# Mutating a minibinder against an ascorbate-specific EIIA protein

The target is the ascorbate-specific PTS system EIIA component from Bacillaceae, or possibly one domain of it: MEQVHLHESRIQWEQKAGDWKDAIKKSAAPLLNDGDINETYVEAMIRNIEELGPYILIAPDVALPHARPEHGVEKAGFTVTVFKEPVPFPKGTDQSVSEARVFVCLAAVDSESHLGLLQQISGLIEDRSLIEALLQASSEADVHKALSGWNQ

The starting design is a 90-residue minibinder: NDKPFIGGITYKQADKIAKEVLEMYKDELKENGSEKAMEKFLEEAKEEVSKALDKAAGGKLSPEIKQKLIRLIILFLRIQMTYFMPDLLQ

Co-folded model of the target and the binder:
Amino acid sequence: MEQVHLHESRIQWEQKAGDWKDAIKKSAAPLLNDGDINETYVEAMIRNIEELGPYILIAPDVALPHARPEHGVEKAGFTVTVFKEPVPFPKGTDQSVSEARVFVCLAAVDSESHLGLLQQISGLIEDRSLIEALLQASSEADVHKALSGWNQ
Amino acid sequence: NDKPFIGGITYKQADKIAKEVLEMYKDELKENGSEKAMEKFLEEAKEEVSKALDKAAGGKLSPEIKQKLIRLIILFLRIQMTYFMPDLLQ
């Protein structure tokens, strides 16, 4: 089984974000700081939401920030960032879901690595008991503990 | 490279299924590229993905594995739409 290891630096807890753009930036920051992505990728994720609306809201409480790999992904990876306060997204849609607290920022270099990352993280994003444990976190240590069984 | 993905479906097959289903709805999405239209597309796509999986696997997928494949391919379609929709809408 091919897996990208979720290092401790890729697991974050934040009290809040200034707005949804700040939430995207915070969720991407570990990848950006390591050079796995660049600022063009972060800007692409924000622009996509501005143009398409909050397409990244994939399940209750869960957002999956992502953009095209050809615009600033050097290495495949992902992060898990939990916000204590819900992060609201732009209005102007009929969607019933308009906020999220668990952000899985995804960077893939091609379609195969994309599918592989989705296979890996599906156990997290589809597991309501795990998501509820993440929502109960009040510190970064709580997020690490909640993920410990899944994060092999 | 044609690596195994899930249940005898390869990465290439999963990618091909997603792209073929997206292509079936491309013109409608271009005309109605709203978030609501995208969610309608993803819901309708489940049946098309199901048919394509049955064809690709010769009908040999267990219901549990088939549902897991449908969920992953629909998630992949959601991501693939961000590759196409900005270009299509501009």
């Amino acid at each position: 089984m091919e897996q990208v290891h979720l290092h401790e630096s890729r697991i974050q807890w934040e009290q809040k974000a200034g707005d949804w753009k700040d939430a995207i930036k915070k969720s991407a920051a570990p990848l950006l700081n390591d050079g796995d992505i660049n600022e063009t990728y972060v800007e692409a994720m924000i622009r996509n939401i501005e143009e398409l609306g909050p397409y990244i809201l994939i399940a209750p409480d869960v957002a999956l920030p992502h953009a095209r790999p050809e615009h600033g992904v050097e290495k495949a990876g992902f992060t898990v960032t939990v916000f204590k306060e819900p992060v609201p997204f732009p209005k102007g849609t009929d969607q019933s879901v308009s906020e999220a607290r668990v952000f899985v920022c995804l960077a893939a270099v091609d379609s195969e690595s994309h599918l592989g990352l989705l296979q890996q993280i599906s156990g997290l994003i589809e597991d309501r008991s795990l998501i509820e444990a993440l929502l109960q976190a009040s510190s970064e240590a709580d997020v690490h503990k909640a993920l410990s069984g899944w994060n092999q | 490279n044609d690596k195994p993905f899930i249940g005898g479906i390869t990465y290439k097959q999963a990618d091909k299924i997603a792209k073929e289903v997206l292509e079936m709805y491309k013109d409608e999405l271009k005309e109605n590229g709203s978030e609501k239209a995208m969610e309608k597309f993803l819901e309708e796509a489940k049946e098309e993905v199901s048919k394509a999986l049955d064809k690709a696997a010769g009908g040999k997928l267990s219901p549990e594995i088939k549902q897991k494949l449908i969920r992953l391919i629909i998630l992949f379609l959601r991501i693939q739409m961000t590759y196409f929709m900005p270009d299509l809408l501009q």

The site spans several target loops, which carry P54, Y55, I58, H66 and R68, and helical stretches that supply L52, H114, L115, L118 and Q119. It mixes hydrophobic side chains with polar and charged ones, including the target's acidic E112 and E126. The binder lays its third helix across this surface, with further contacts from its N-terminal loop and its first two helices.

Every structure and binding effect described here is a computer prediction, not a measurement. Each trial makes one mutation in the current lead, the best binder so far, and is judged against it.

Trial 1. Y83W enlarges an aromatic residue on the binder's third helix. The tyrosine touches target A67, R68, P69 and H114, with a hydrogen bond to H114 and another from its backbone to R68. Computed binding holds level, so the starting design remains the current lead. The tryptophan meets target H66, P69, L106, A108 and H114 and hydrogen-bonds to the backbone of A67, while binder K3 loses its salt bridge to target E112. The gains and losses may simply cancel.

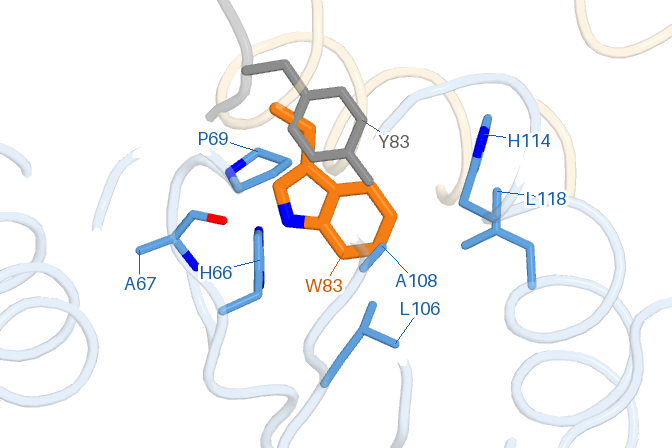
Y83W near target H66, A67, P69 and H114, with the old binder laid onto the new pose, the old side chain in gray, the new one in orange and target residues in blue. Throughout, dashed lines are the polar contacts of just the one model drawn; only those that persist from model to model count as bonds in the text.

Trial 2. E39N removes a negative charge from the binder's second helix, where the glutamate has no stable contact with the target. The variant ranks about the same and is set aside. The asparagine only grazes target D94, probably too lightly to matter.

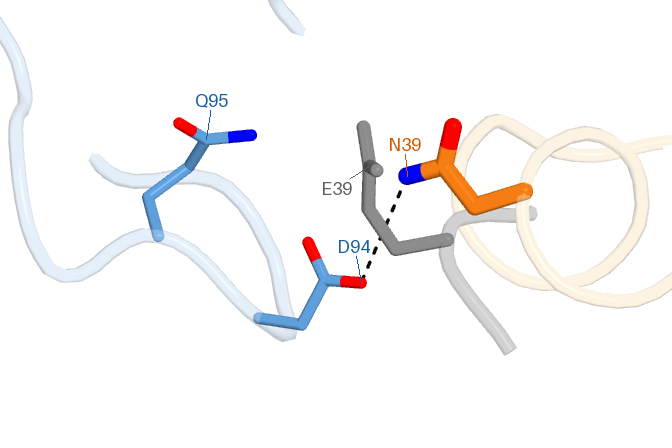
E39N, shown with target D94 and Q95.

Trial 3. E35K reverses the charge of a second-helix residue that rests against target P54. The ranking hardly moves, and the glutamate stays. The lysine brushes target P54, L57 and Q95 without settling against them, which suggests that neither charge finds a useful partner here.

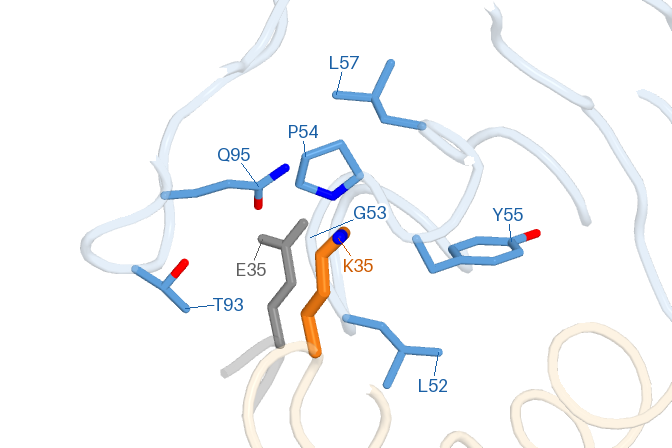
E35K beside target P54, L57, Q95 and their neighbors.

Trial 4. E39L puts a hydrophobic side chain in place of the glutamate that lacks a lasting target contact. It scores on a par with the current lead and is not kept. The leucine just skims target T93, and contacts elsewhere are both gained and lost. With asparagine and leucine equally neutral, binder position 39 seems to lie outside the working interface.

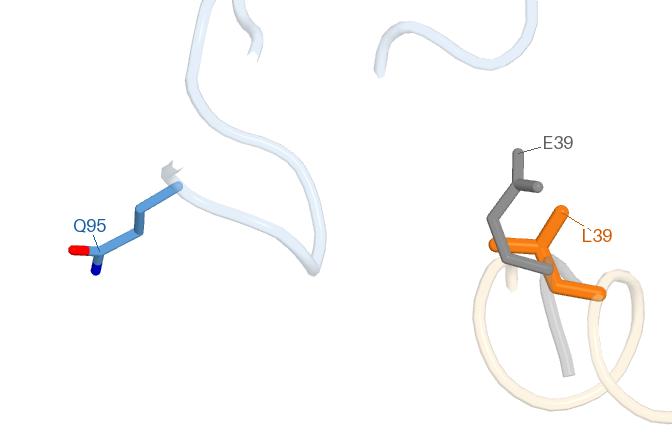
E39L, shown with target Q95.

Trial 5. P86L replaces a proline near the end of the third helix, where it touches target L52. Computed binding goes up sharply, and this variant becomes the current lead. The leucine lies against both N48 and L52 of the target. Binder T82 also picks up target L52, binder L89 reaches target E51 and binder F76 meets target S111, although binder Y83 lets go of target P69. Proline lacks the backbone NH that a helix uses for hydrogen bonding, so leucine may steady the helix as well as offer more hydrophobic surface. This trial cannot separate the two effects.

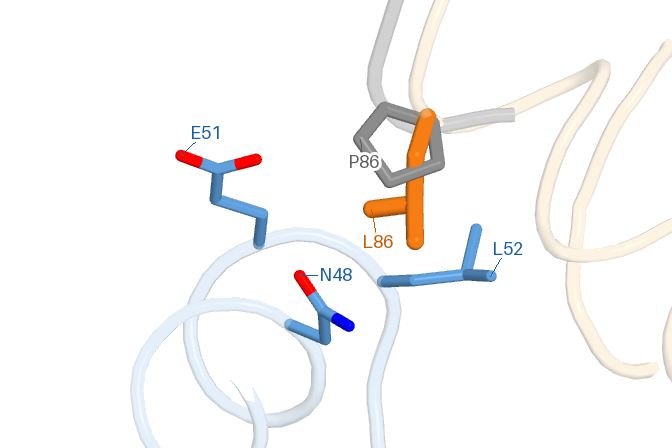
P86L with target N48, E51 and L52.

Trial 6. Y83N trades the ring for a small amide. In the current lead, the tyrosine contacts target A67, R68 and H114 and hydrogen-bonds to the backbone of A67. The mutation is expected to make little difference, so tyrosine remains. The asparagine retains only the contact with target R68, including the hydrogen bond from the binder's backbone. Together with the tryptophan result, this suggests that little depends on the particular side chain here.

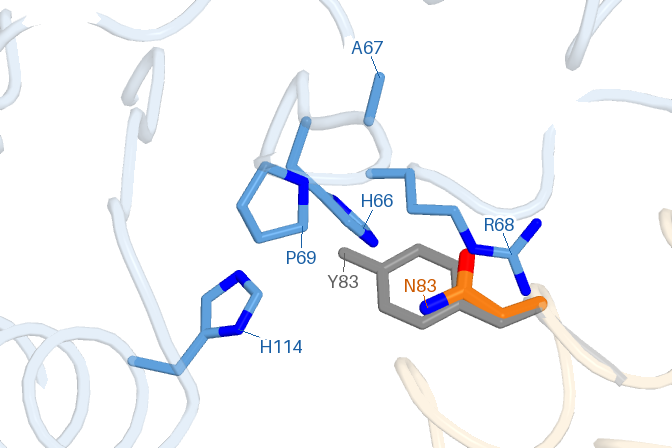
Y83N alongside target A67, R68 and H114.

Trial 7. L89M places a more flexible side chain near the binder's C-terminus, where the leucine leans on target E51. The two designs rank roughly level, and the leucine is retained. Methionine reaches target L52 as well as E51, but the added contact may be too small to offset the cost of ordering a flexible chain.

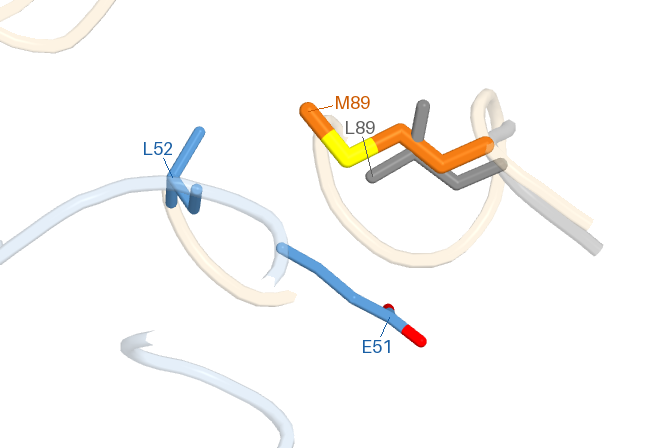
L89M next to target E51 and L52.

Trial 8. L75D introduces an acid on the third helix, in place of a leucine that sits against target I58 and L118. The variant scores below the current lead and is dropped. Aspartate still touches target L118, but it loses I58 and lies close to the negative charge of E126. Lost hydrophobic packing and charge repulsion probably both contribute.

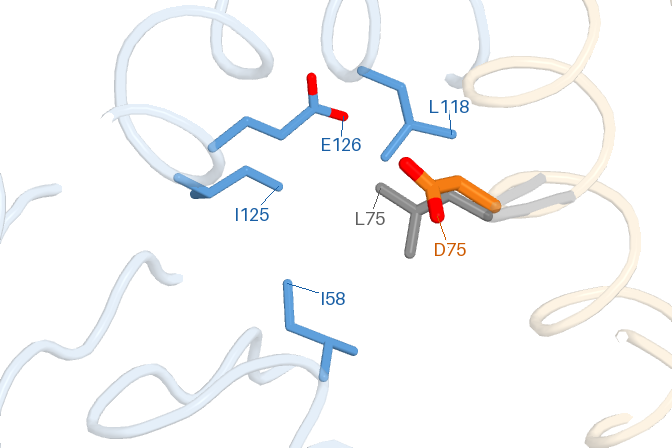
L75D among target I58, L118, I125 and E126.

Trial 9. F76L swaps a third-helix aromatic ring for a smaller, branched side chain. The phenylalanine nestles against target S111, H114, L115 and L118. Computed binding goes down, and the mutation is discarded. Leucine makes only glancing contact with the same residues, so it appears too short to fill this space, hydrophobic though it is.

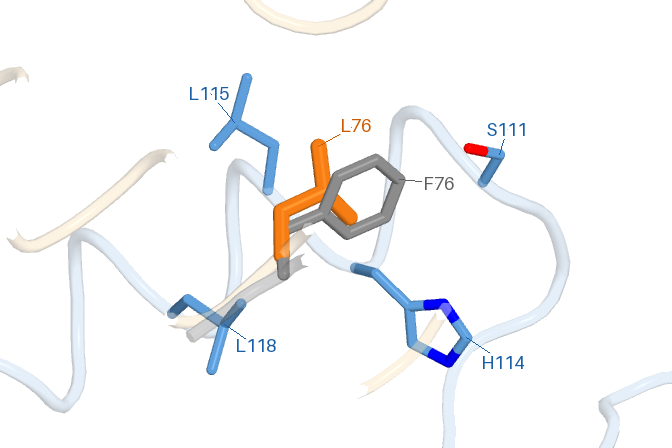
F76L facing target S111, H114, L115 and L118.

Trial 10. F76Y adds a hydroxyl to that same ring, which lies against target S111, H114, L115 and L118. This design ranks higher and takes over as the current lead, carrying both P86L and F76Y. Tyrosine preserves the packing against target H114, L115 and L118 and forms a hydrogen bond to S111. The likely advantage is that the ring still fills the space while its tip gives the serine a polar partner.

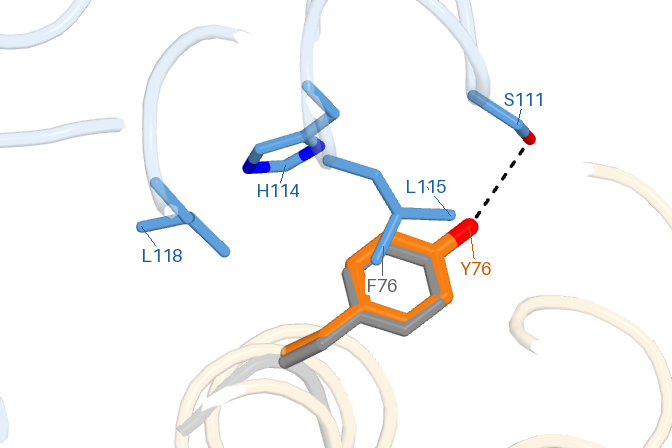
F76Y facing target S111, H114, L115 and L118.

Trial 11. K36L exchanges a second-helix lysine, which has no persistent target contact, for leucine. Computed binding is essentially unchanged, and the lysine stays. The leucine finds no steady partner either, and hydrophobic surface presumably adds little with nothing to bury it against.

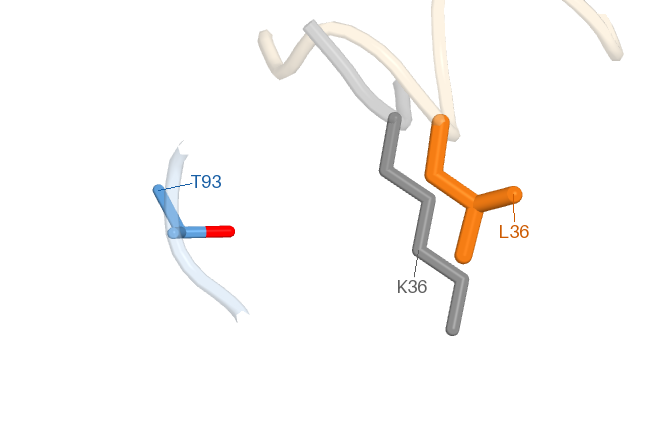
K36L, shown with target T93.

Trial 12. F5L shrinks a residue in the binder's N-terminal loop whose ring contacts target L115 and Q119. The change is expected to hurt and is not carried forward. Leucine holds on to target Q119 but loses L115, and binder K3 gives up its packing and salt bridge with target E112. Binder Y11 gains a contact with target G116, apparently too little to compensate. The phenylalanine may help hold the whole loop in position.

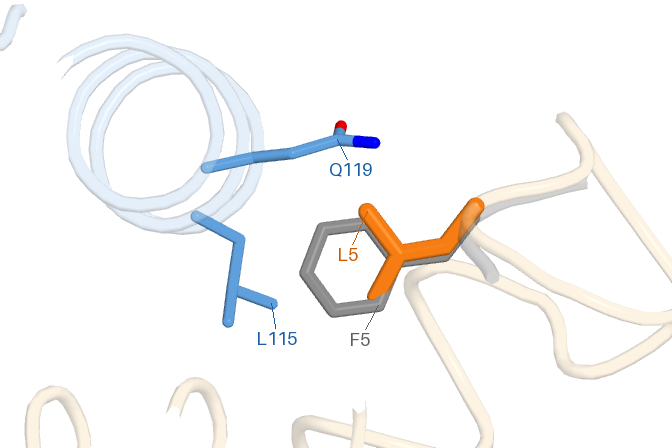
F5L beside target L115 and Q119.

Trial 13. Y76W installs a larger ring system where the tyrosine hydrogen-bonds to target S111 and touches H114, L115 and L118. The variant ranks lower, so tyrosine keeps its place. Tryptophan contacts the same residues but lacks the bond to target S111. Elsewhere, binder F5 and Y11 gain hydrogen bonds to target Q119, while binder A14 and Y83 lose touch with target L115 and H114, respectively. The missing serine bond and the extra bulk are both plausible causes.

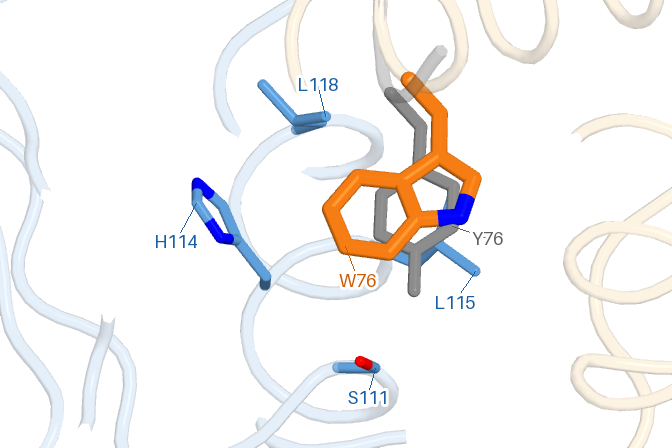
Y76W facing target S111, H114, L115 and L118.

Trial 14. L72A trims a third-helix leucine that touches target L118 and Q119. It scores about even with the current lead and is not adopted. Alanine keeps only target Q119, while binder L75 gains target S122 and binder L89 gains target L52. Either those shifts compensate or the leucine contributes little to begin with.

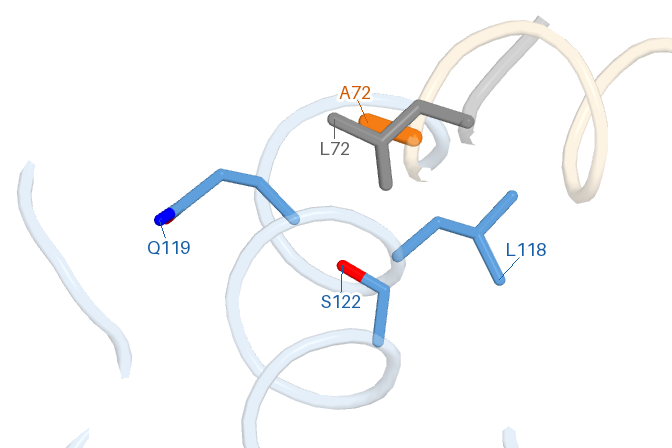
L72A near target L118, Q119 and S122.

Trial 15. A14Y puts a large aromatic residue on the first helix, where alanine's methyl group meets target L115. Computed binding goes down steeply, and the alanine stays. The tyrosine still touches target L115, but binder F5 loses its own contact with that residue. Binder Y11 and L72 also part from target E112 and L118, respectively, while new contacts form with target Y55 and S122. The ring probably acts as a wedge in a tight space, displacing its neighbors.

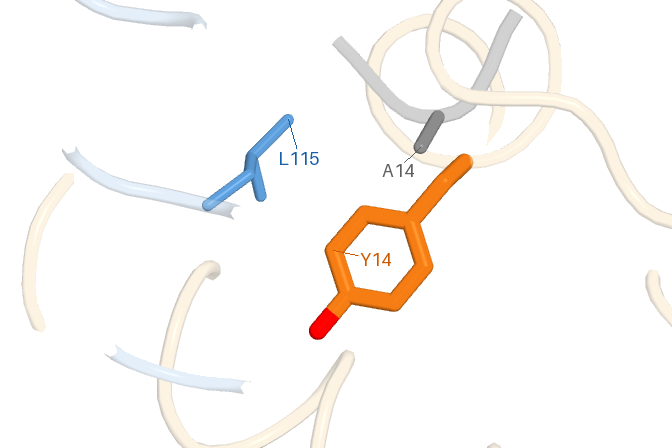
A14Y next to target L115.

Trial 16. R78Y replaces a third-helix arginine that lies along target I58. The ranking shows no real change, and the arginine is kept. Tyrosine instead rests on target Y55 and hydrogen-bonds to its backbone, which looks like an exchange of interactions of similar worth.

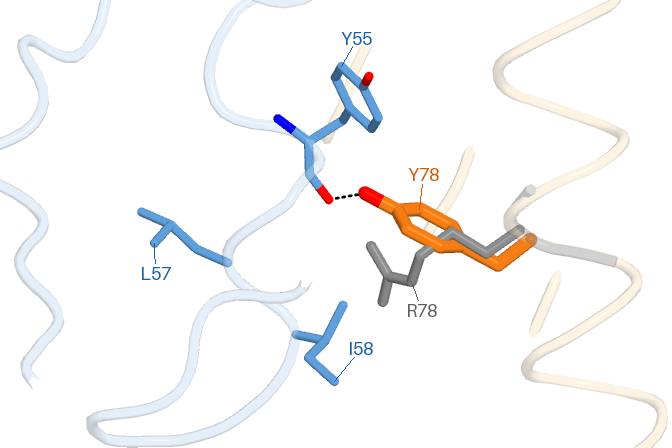
R78Y with target Y55, L57 and I58.

Trial 17. E35L makes a second-helix position hydrophobic, removing the glutamate that touches target P54. The variant scores above the current lead and replaces it. Leucine spreads its contacts over target L52, G53, P54 and Y55, and binder L89 now reaches target L52 too. Since lysine makes no difference here in trial 3, the benefit more likely comes from a nonpolar fit to this patch than from removing the negative charge.

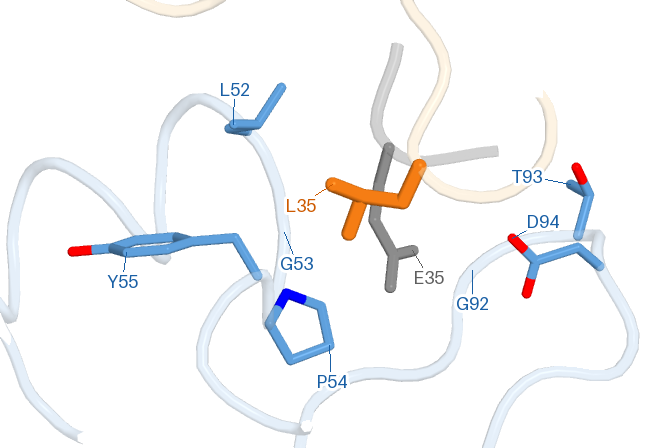
E35L beside target L52, G53, P54 and Y55.

The best design overall combines E35L, F76Y and P86L, and its computed binding is far above that of the start: NDKPFIGGITYKQADKIAKEVLEMYKDELKENGSLKAMEKFLEEAKEEVSKALDKAAGGKLSPEIKQKLIRLIILYLRIQMTYFMLDLLQ

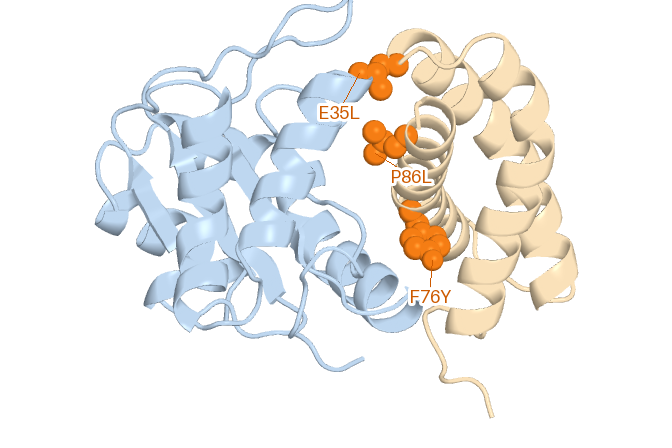
The final complex, with the target in pale blue, the binder in pale orange and the mutated side chains L35, Y76 and L86 as orange spheres.

The final interface is modelled with confidence, and the predictions favor a binder that covers two largely hydrophobic areas. Around target L52, they favor leucine at binder positions 86 and 35. Position 86 gives the largest gain, probably because a helix-friendly, nonpolar residue suits it, while position 35 covers the target stretch from L52 to Y55.

Along the target helix bearing L115 and L118, the predictions reward a close match in size. Binder position 76 does best with tyrosine, which combines ring packing with a hydrogen bond to target S111. The binder's position 5 favors phenylalanine over leucine, position 75 favors hydrophobic leucine over aspartate, and position 14 favors a small alanine over tyrosine. Salt bridges join binder K3, R71 and D87 to target E112, E126 and R68, respectively, though no trial tests them directly.

The predictions argue against proline at binder position 86, a bulky ring at 14, an acid at 75, a smaller side chain at 5, and either leucine or tryptophan at 76. The substitutions tried at binder positions 36, 39, 72, 78, 83 and 89 change little, even though several of these residues touch the target, so a contact in the model does not by itself show that a side chain matters.